A histidine closes one helix of the toxin RelE from Actinomycetes, and just beyond it the chain turns through a glycine into a strand. Around that corner lie acidic side chains and a small greasy patch, so a binder has to satisfy both charge and oil. The binder here is a nanobody, a single antibody domain that grips with three loops, CDR1 to CDR3. All the structures are modelled, and each verdict on binding is computed from how a structure prediction model scored the interface, not measured.

Target, RelE: MVTRKLKPAKVLQLARKAAREHGASIEEDPARGKGSHRLFHVRDRETGDHLASFTLTGHQRELSWMVLRSIETQLASIFGEKWMEEK
Starting nanobody: QVQLQESGGGLVQAGDSLRLSCAASGRTSDFRSMGWFRQAPGKEREFVAGIRLINGGTHYADFVKGRFTISRDNVKNTVYLQMNSLKPEDTAVYYCAAGRLISLRLKVETIDYWGQGTQVTVSS

Residues are numbered sequentially along each chain. In the starting model, the binder's CDR3 runs past the target's His22: Arg100 and Ile102 make backbone hydrogen bonds to it, and Leu101 packs against it. Ile102 also reaches the target's Ala24 and Leu51. Ser103 packs on the target's Glu46, and Leu104 makes a backbone hydrogen bond to Asp44. From CDR2, Arg52 forms salt bridges with the target's Asp44 and Asp49 and packs on Leu51, while Ile54 packs on Ser77 and Ile78. From CDR1, the side chain of Arg32 bonds to the backbone of those last two residues.

The first variant combines glycine 56 to aspartate, in CDR2, with arginine 100 to lysine and serine 103 to tyrosine, in CDR3. Gly56 has no steady contact; Arg100 bonds to His22 through its backbone, and Ser103 packs on Glu46. Predicted binding is weaker, so the starting design remains the best so far. The model places none of the new residues reliably. Tyrosine's bulk beside Glu46 may contribute, but the three substitutions cannot be separated.

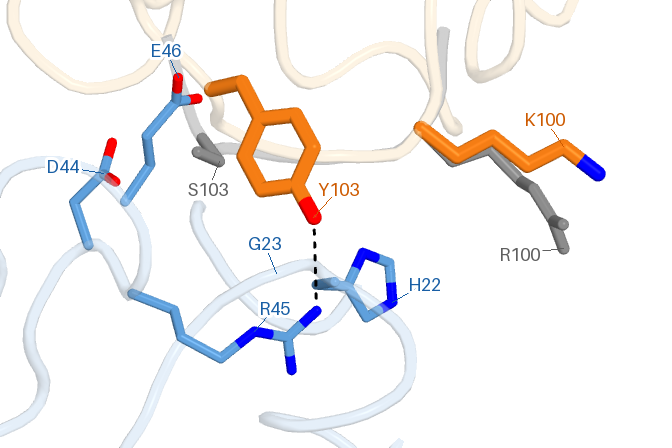
Serine 103 to tyrosine and arginine 100 to lysine near the target's His22, Asp44 and Glu46, with old side chains gray, new ones orange and target residues blue. In every panel, a dashed line is a polar contact in that particular model; a bond that most other predictions lack is treated as absent in the text.

The next variant also takes serine 103 to tyrosine, now with leucine 101 to glycine and lysine 107 to arginine. Leu101 packs on His22, and Lys107 has no steady contact. The modelled interface deteriorates, and the starting design is kept. Again the new residues have no dependable position. Glycine has no side chain to pack on His22, which may be part of the loss.

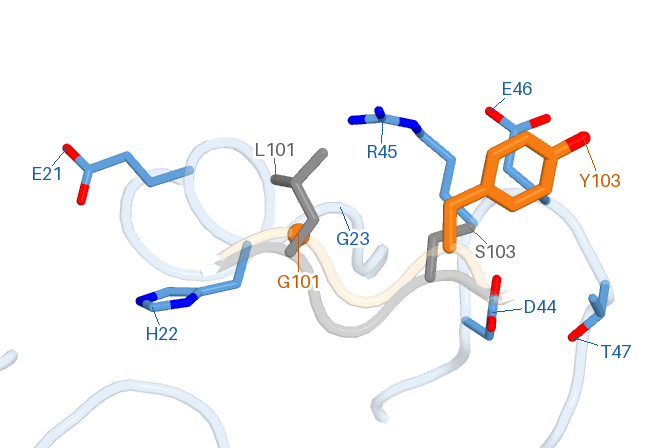
Serine 103 to tyrosine and leucine 101 to glycine, laid onto the earlier design's pose, near the target's His22 and Glu46.

Now arginine 32 goes to glutamine and leucine 104 to asparagine. The Arg32 side chain holds the backbone of the target's Ser77 and Ile78 and packs on Ile78; Leu104 uses its backbone to reach Asp44. Predicted affinity falls sharply, and the starting design stands. Neither new residue is placed with confidence. Glutamine is shorter than arginine and uncharged, so it may hold the helix less well, though asparagine could share the blame.

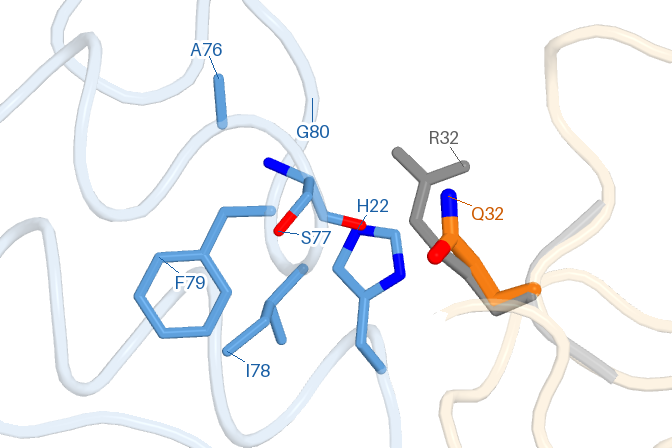
Arginine 32 to glutamine, laid onto the earlier design's pose, near the target's Ser77 and Ile78.

Arginine 52 to phenylalanine comes next, with arginine 100 to lysine and serine 103 to histidine. Arg52 is the residue paired with Asp44 and Asp49; the other two sit at His22 and Glu46. The variant is predicted to bind much more weakly and is set aside. No trustworthy contacts replace the old ones. Phenylalanine carries no charge to answer the two aspartates, a likely contributor among three changes.

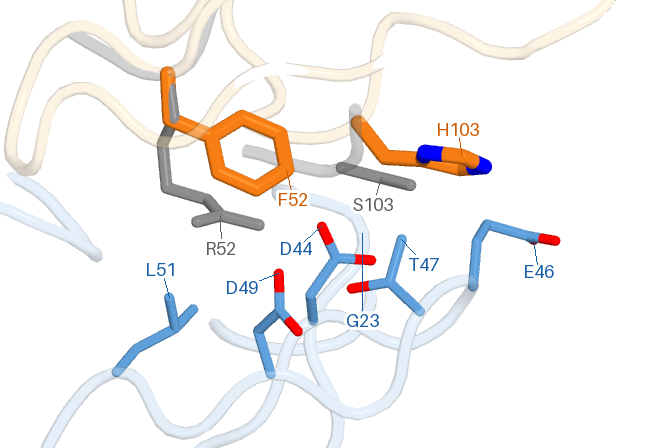
Serine 103 to histidine and arginine 52 to phenylalanine, laid onto the earlier design's pose, near the target's Asp44, Glu46 and Asp49.

Serine 103 to arginine is then tried with valine 108 to alanine and threonine 110 to serine. Ser103 packs on Glu46; the other two residues have no steady contact with the target. Predicted binding is far weaker, leaving the starting design in place. The model gives no reliable position for any of the three, and this variant alone cannot say which one matters.

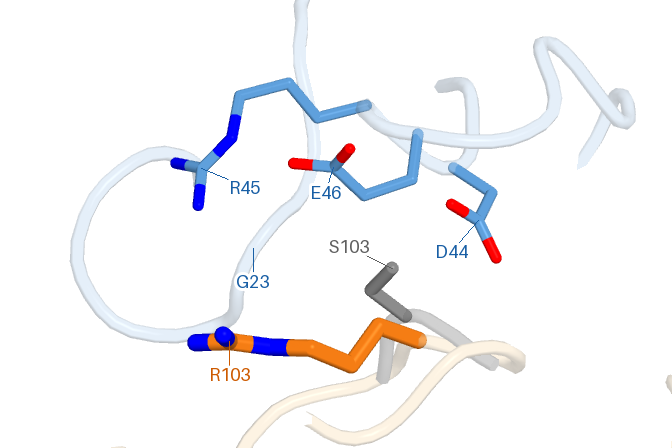
Serine 103 to arginine, laid onto the earlier design's pose, near the target's Asp44 and Glu46.

The following variant makes serine 103 to arginine by itself, again replacing the small residue that packs on Glu46. Predicted affinity drops just as severely, and the starting design is retained. So this substitution is enough to cause a large loss. Arginine's charge should suit the acidic neighbors, which suggests that its size is the trouble.

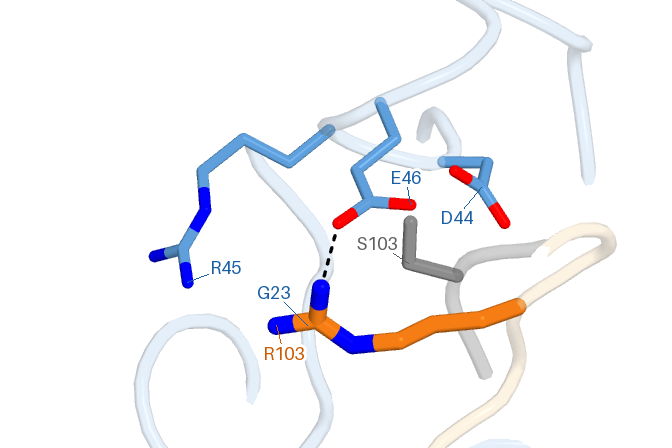
Serine 103 to arginine near the target's Gly23, Asp44 and Glu46.

Leucine 101 to phenylalanine, also alone, enlarges the side chain that packs on His22. Predicted binding is essentially unchanged, so the starting design is not replaced. Phe101 packs on the target's Glu21, His22 and Gly23, but Ser103 shifts its packing from Glu46 to Gly23. The wider aromatic contact may simply be offset by that loss.

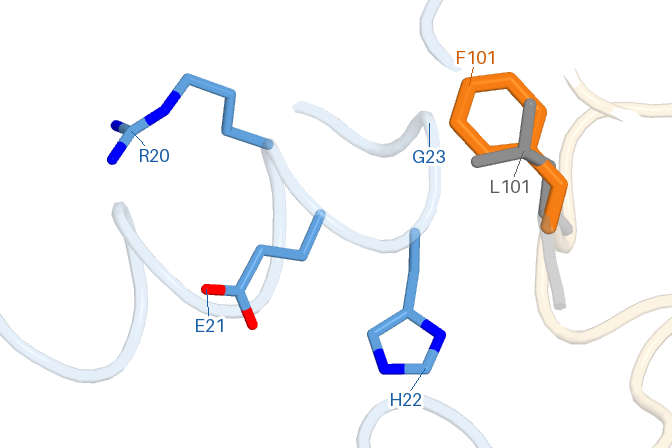
Leucine 101 to phenylalanine near the target's Glu21, His22 and Gly23.

Arginine 100 to proline is another single substitution, at a residue whose backbone bonds to His22. The variant is predicted to bind more weakly, and the starting design holds its place. Pro100 has no settled position in the model. Proline's rigid ring probably suits this stretch of loop poorly.

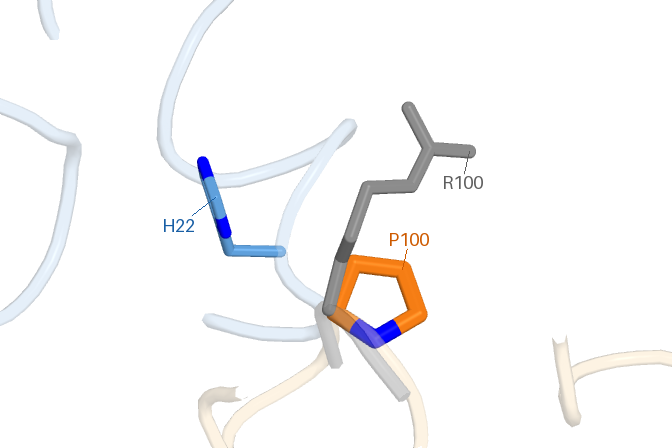
Arginine 100 to proline, laid onto the earlier design's pose, near the target's His22.

The same arginine 100 next goes to leucine, together with leucine 104 to threonine. Both old residues contribute backbone hydrogen bonds, to His22 and Asp44 respectively. The modelled interface improves, and this variant becomes the best design so far. Leu100 makes only slight contact with His22, while Thr104 keeps the backbone bond to Asp44. Arg32 no longer packs on Ile78, but the binder's Lys107 gains a salt bridge with Glu46. That pairing of opposite charges may help, though neither substitution can be credited alone.

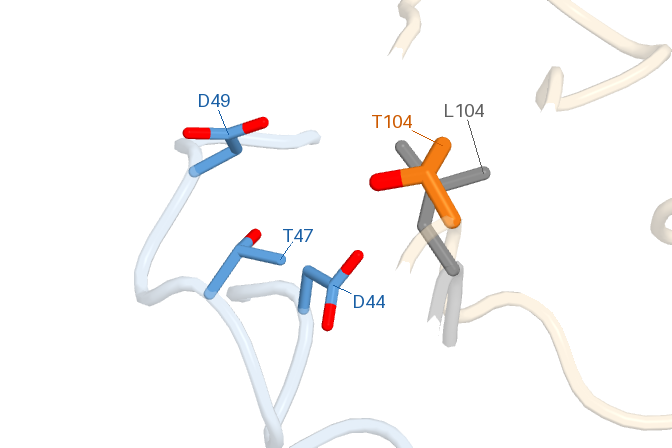
Leucine 104 to threonine near the target's Asp44, Thr47 and Asp49.

On this new background, arginine 32 goes to alanine, serine 103 to histidine and arginine 105 to tyrosine. Arg32 bonds to the backbone of Ile78, Ser103 bonds to Asp44 and packs on Glu46, and Arg105 also packs on Glu46. Predicted affinity falls steeply, and the variant is not carried forward. None of the replacements is confidently placed. Two positive charges are gone from a partly acidic site, a plausible but unproven cause.

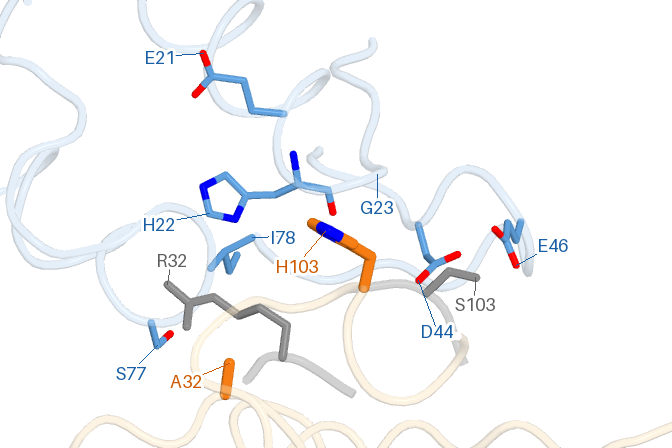
Serine 103 to histidine and arginine 32 to alanine near the target's Asp44, Glu46, Ser77 and Ile78.

Leucine 100 to histidine, isoleucine 102 to glutamine and arginine 105 to asparagine follow together. Ile102 is the most buried in contacts: a backbone-to-backbone bond with His22, and packing on Ala24 and Leu51. Predicted binding is much weaker, so the best design so far is unchanged. The new residues find no reliable arrangement. Polar glutamine is a poor match for the greasy patch, which may explain part of the loss.

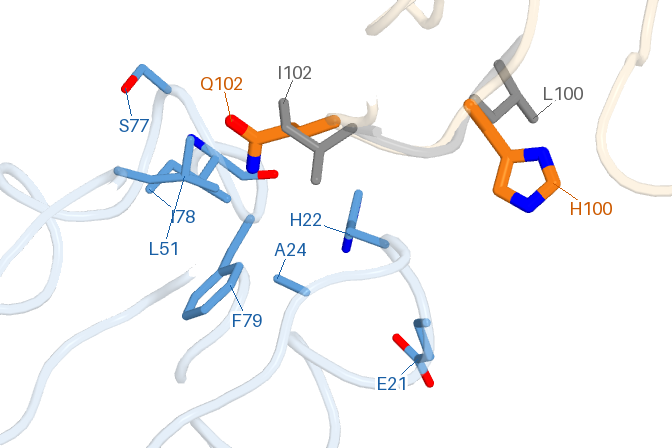
Isoleucine 102 to glutamine and leucine 100 to histidine, laid onto the earlier design's pose, near the target's His22, Ala24 and Leu51.

Isoleucine 54 to phenylalanine is made alone, in CDR2, where the isoleucine packs on Ser77. The variant is predicted to bind more tightly and becomes the best design so far. Phe54 packs on both Ser77 and Ile78. Its larger, aromatic surface probably covers more of the greasy patch.

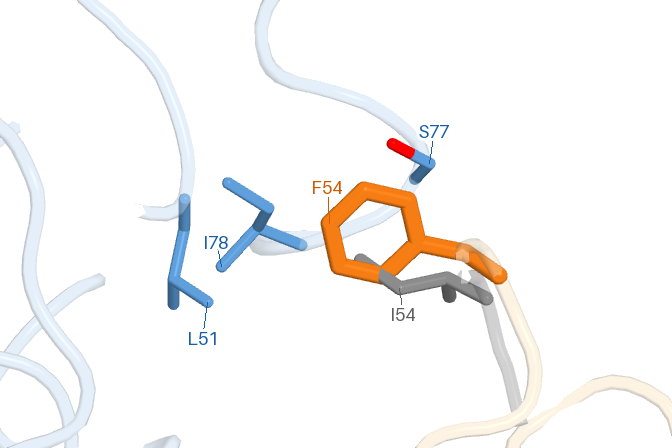
Isoleucine 54 to phenylalanine near the target's Leu51, Ser77 and Ile78.

Serine 103 to arginine returns, now with arginine 105 to tyrosine. Ser103 bonds to Asp44 and packs on Glu46; the Arg105 side chain bonds to Glu46's backbone and packs on it. The modelled interface deteriorates badly, and the variant is dropped. Yet Arg103 does form a salt bridge with Glu46 and packs on Gly23, while Tyr105 has little contact with Glu46. An added charge pair evidently does not guarantee a better prediction; the crowding suspected earlier at 103 remains a reasonable reading.

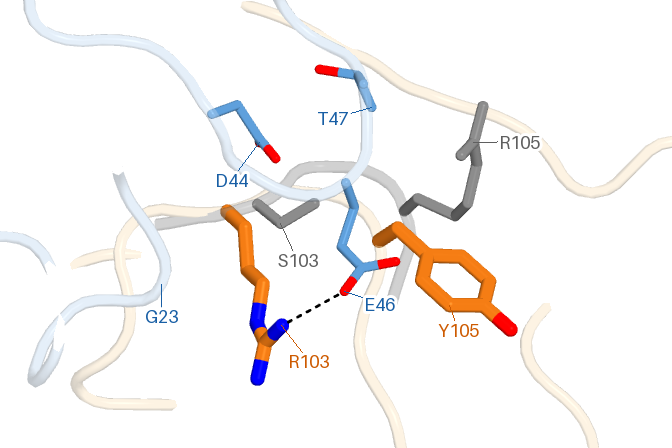
Serine 103 to arginine and arginine 105 to tyrosine near the target's Gly23, Asp44 and Glu46.

Three substitutions come next: glycine 56 to aspartate, leucine 101 to serine and isoleucine 102 to valine. Gly56 touches nothing steadily, Leu101 packs on His22, and Ile102 packs on Ala24, Leu51 and Ile78 besides its backbone bond to His22. Predicted affinity rises, giving a new best design so far. Val102 keeps that bond and its packing on Leu51 and Ile78, Ser101 only grazes His22 and Gly23, and Asp56 has no steady contact. Lys107 now packs on Glu46, but Arg32 loses its bond to Ile78. These contacts do not clearly explain the gain.

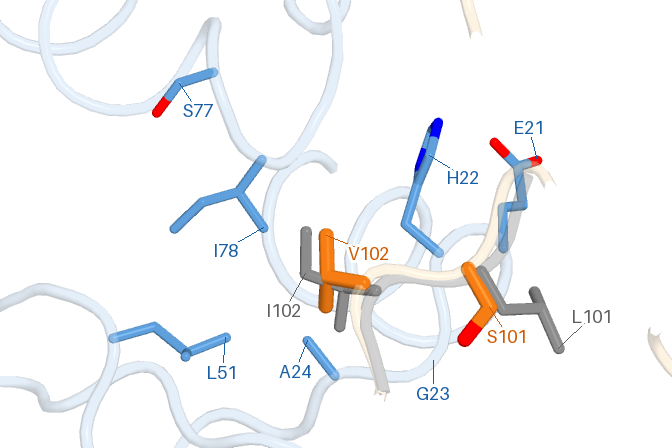
Isoleucine 102 to valine and leucine 101 to serine near the target's His22, Ala24, Leu51 and Ile78.

Phenylalanine 54 to isoleucine is paired with threonine 104 to alanine. Phe54 packs on Leu51, Ser77 and Ile78, and Thr104 bonds to Asp44 through its backbone. Predicted binding barely moves, and the existing best is kept. Ile54 gives up Leu51, but Arg32 gains packing on Ser77 and Arg52 on Asp44, perhaps in compensation. Ala104 preserves the bond to Asp44, as a backbone contact can.

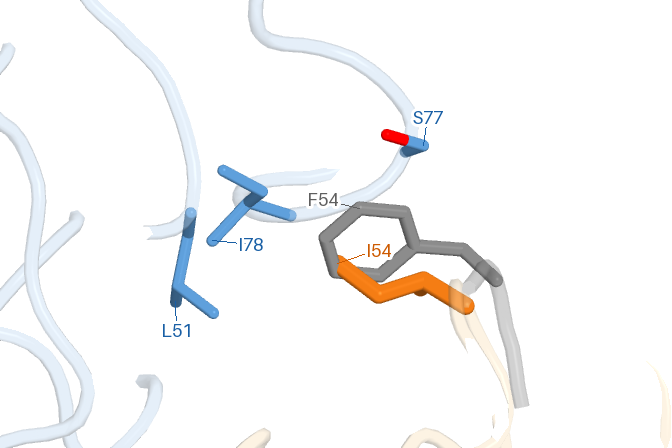
Phenylalanine 54 to isoleucine near the target's Leu51, Ser77 and Ile78.

Phenylalanine 54 to tryptophan is then combined with serine 103 to asparagine, altering the greasy contact and the small residue beside Asp44 and Glu46. Predicted binding is far weaker, so nothing is carried forward. Trp54 packs on the same three residues, and Asn103 keeps its contacts with Asp44 and Glu46 while adding Gly23. Arg105 does lose its packing on Glu46, but the contacts as a whole do not account for so large a fall.

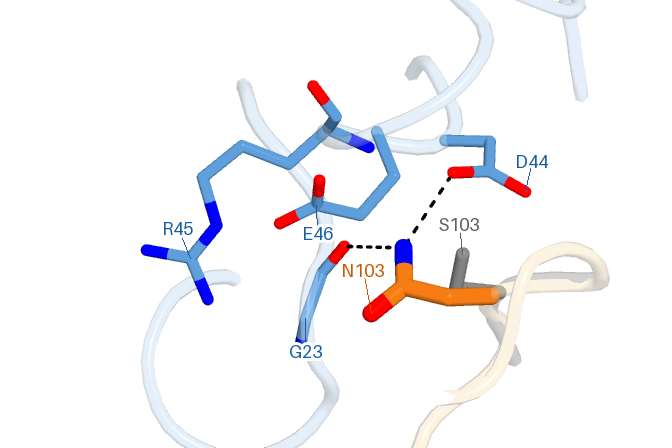
Serine 103 to asparagine near the target's Gly23, Asp44 and Glu46.

Arginine 52 to glutamine joins serine 101 to threonine and serine 103 to tryptophan. Arg52 has its salt bridge with Asp44 and packs on Leu51; Ser101 grazes His22 and Gly23; Ser103 touches Asp44 and Glu46. The variant is predicted to bind far more weakly and is discarded. No replacement has a reliable position. Lost charge at 52 and added bulk at 103 are both plausible causes.

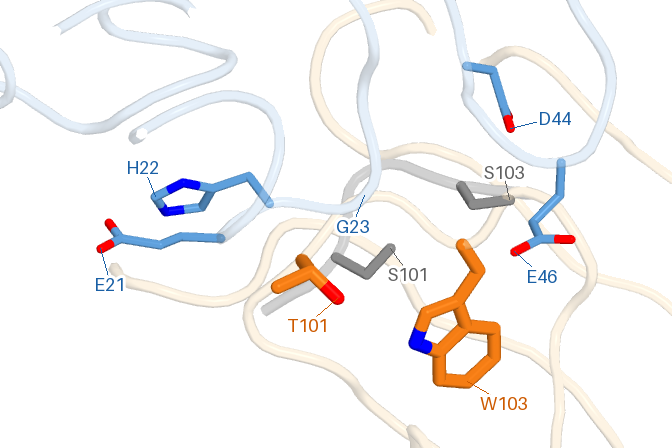
Serine 101 to threonine and serine 103 to tryptophan, laid onto the earlier design's pose, near the target's His22, Asp44 and Glu46.

Phenylalanine 31 to leucine, alone in CDR1, changes a residue with no steady target contact. Predicted affinity stays about level, and the best design so far is kept. Leu31 touches nothing steadily either, which fits the flat result.

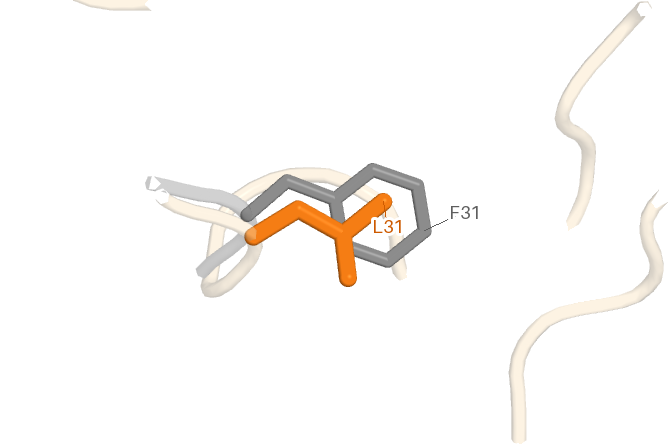
Phenylalanine 31 to leucine, with no target residue close enough to be drawn.

The overall best is therefore the variant that brought in Asp56, Ser101 and Val102, on top of Phe54, Leu100 and Thr104. Its predicted binding is far stronger than the starting design's.

Final nanobody: QVQLQESGGGLVQAGDSLRLSCAASGRTSDFRSMGWFRQAPGKEREFVAGIRLFNDGTHYADFVKGRFTISRDNVKNTVYLQMNSLKPEDTAVYYCAAGLSVSTRLKVETIDYWGQGTQVTVSS

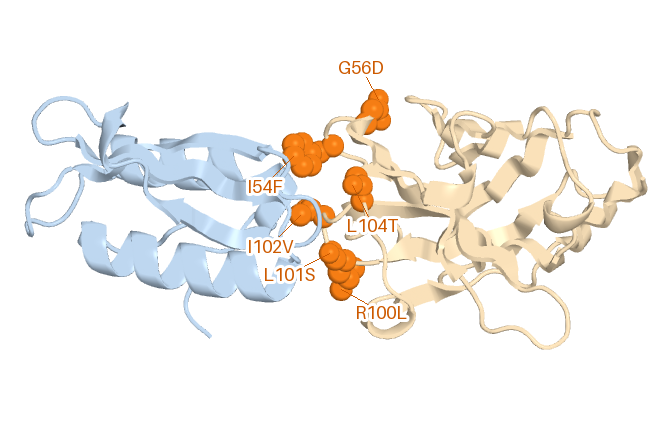
The whole final complex, with the target pale blue, the binder pale orange and the side chains that differ from the start as orange spheres.

What the predictions favor for this target is a greasy center flanked by positive charge. Position 102 carries the center: isoleucine or valine packs on the target's Leu51, and the one polar trial there, glutamine, came in a variant that fared far worse. Position 54 wants a hydrophobic side chain; phenylalanine helped when tested alone, though a later return to isoleucine, made alongside another change, cost little.

Arginine at 52 faces the target's Asp44, and arginine at 32 holds the backbone at Ser77. Every variant that removed either one was predicted much weaker, but always with other substitutions. Arg105 and Lys107 put positive charge beside Glu46, and keeping them looks prudent, with the same caution.

The firmest warning concerns 103. Serine is small and bonds to Asp44, and every replacement tried was predicted weaker, with arginine failing even alone. At 104 the backbone makes the contact, so threonine and alanine both preserve it. Positions 100 and 101 accept some change, but proline at 100 is best avoided.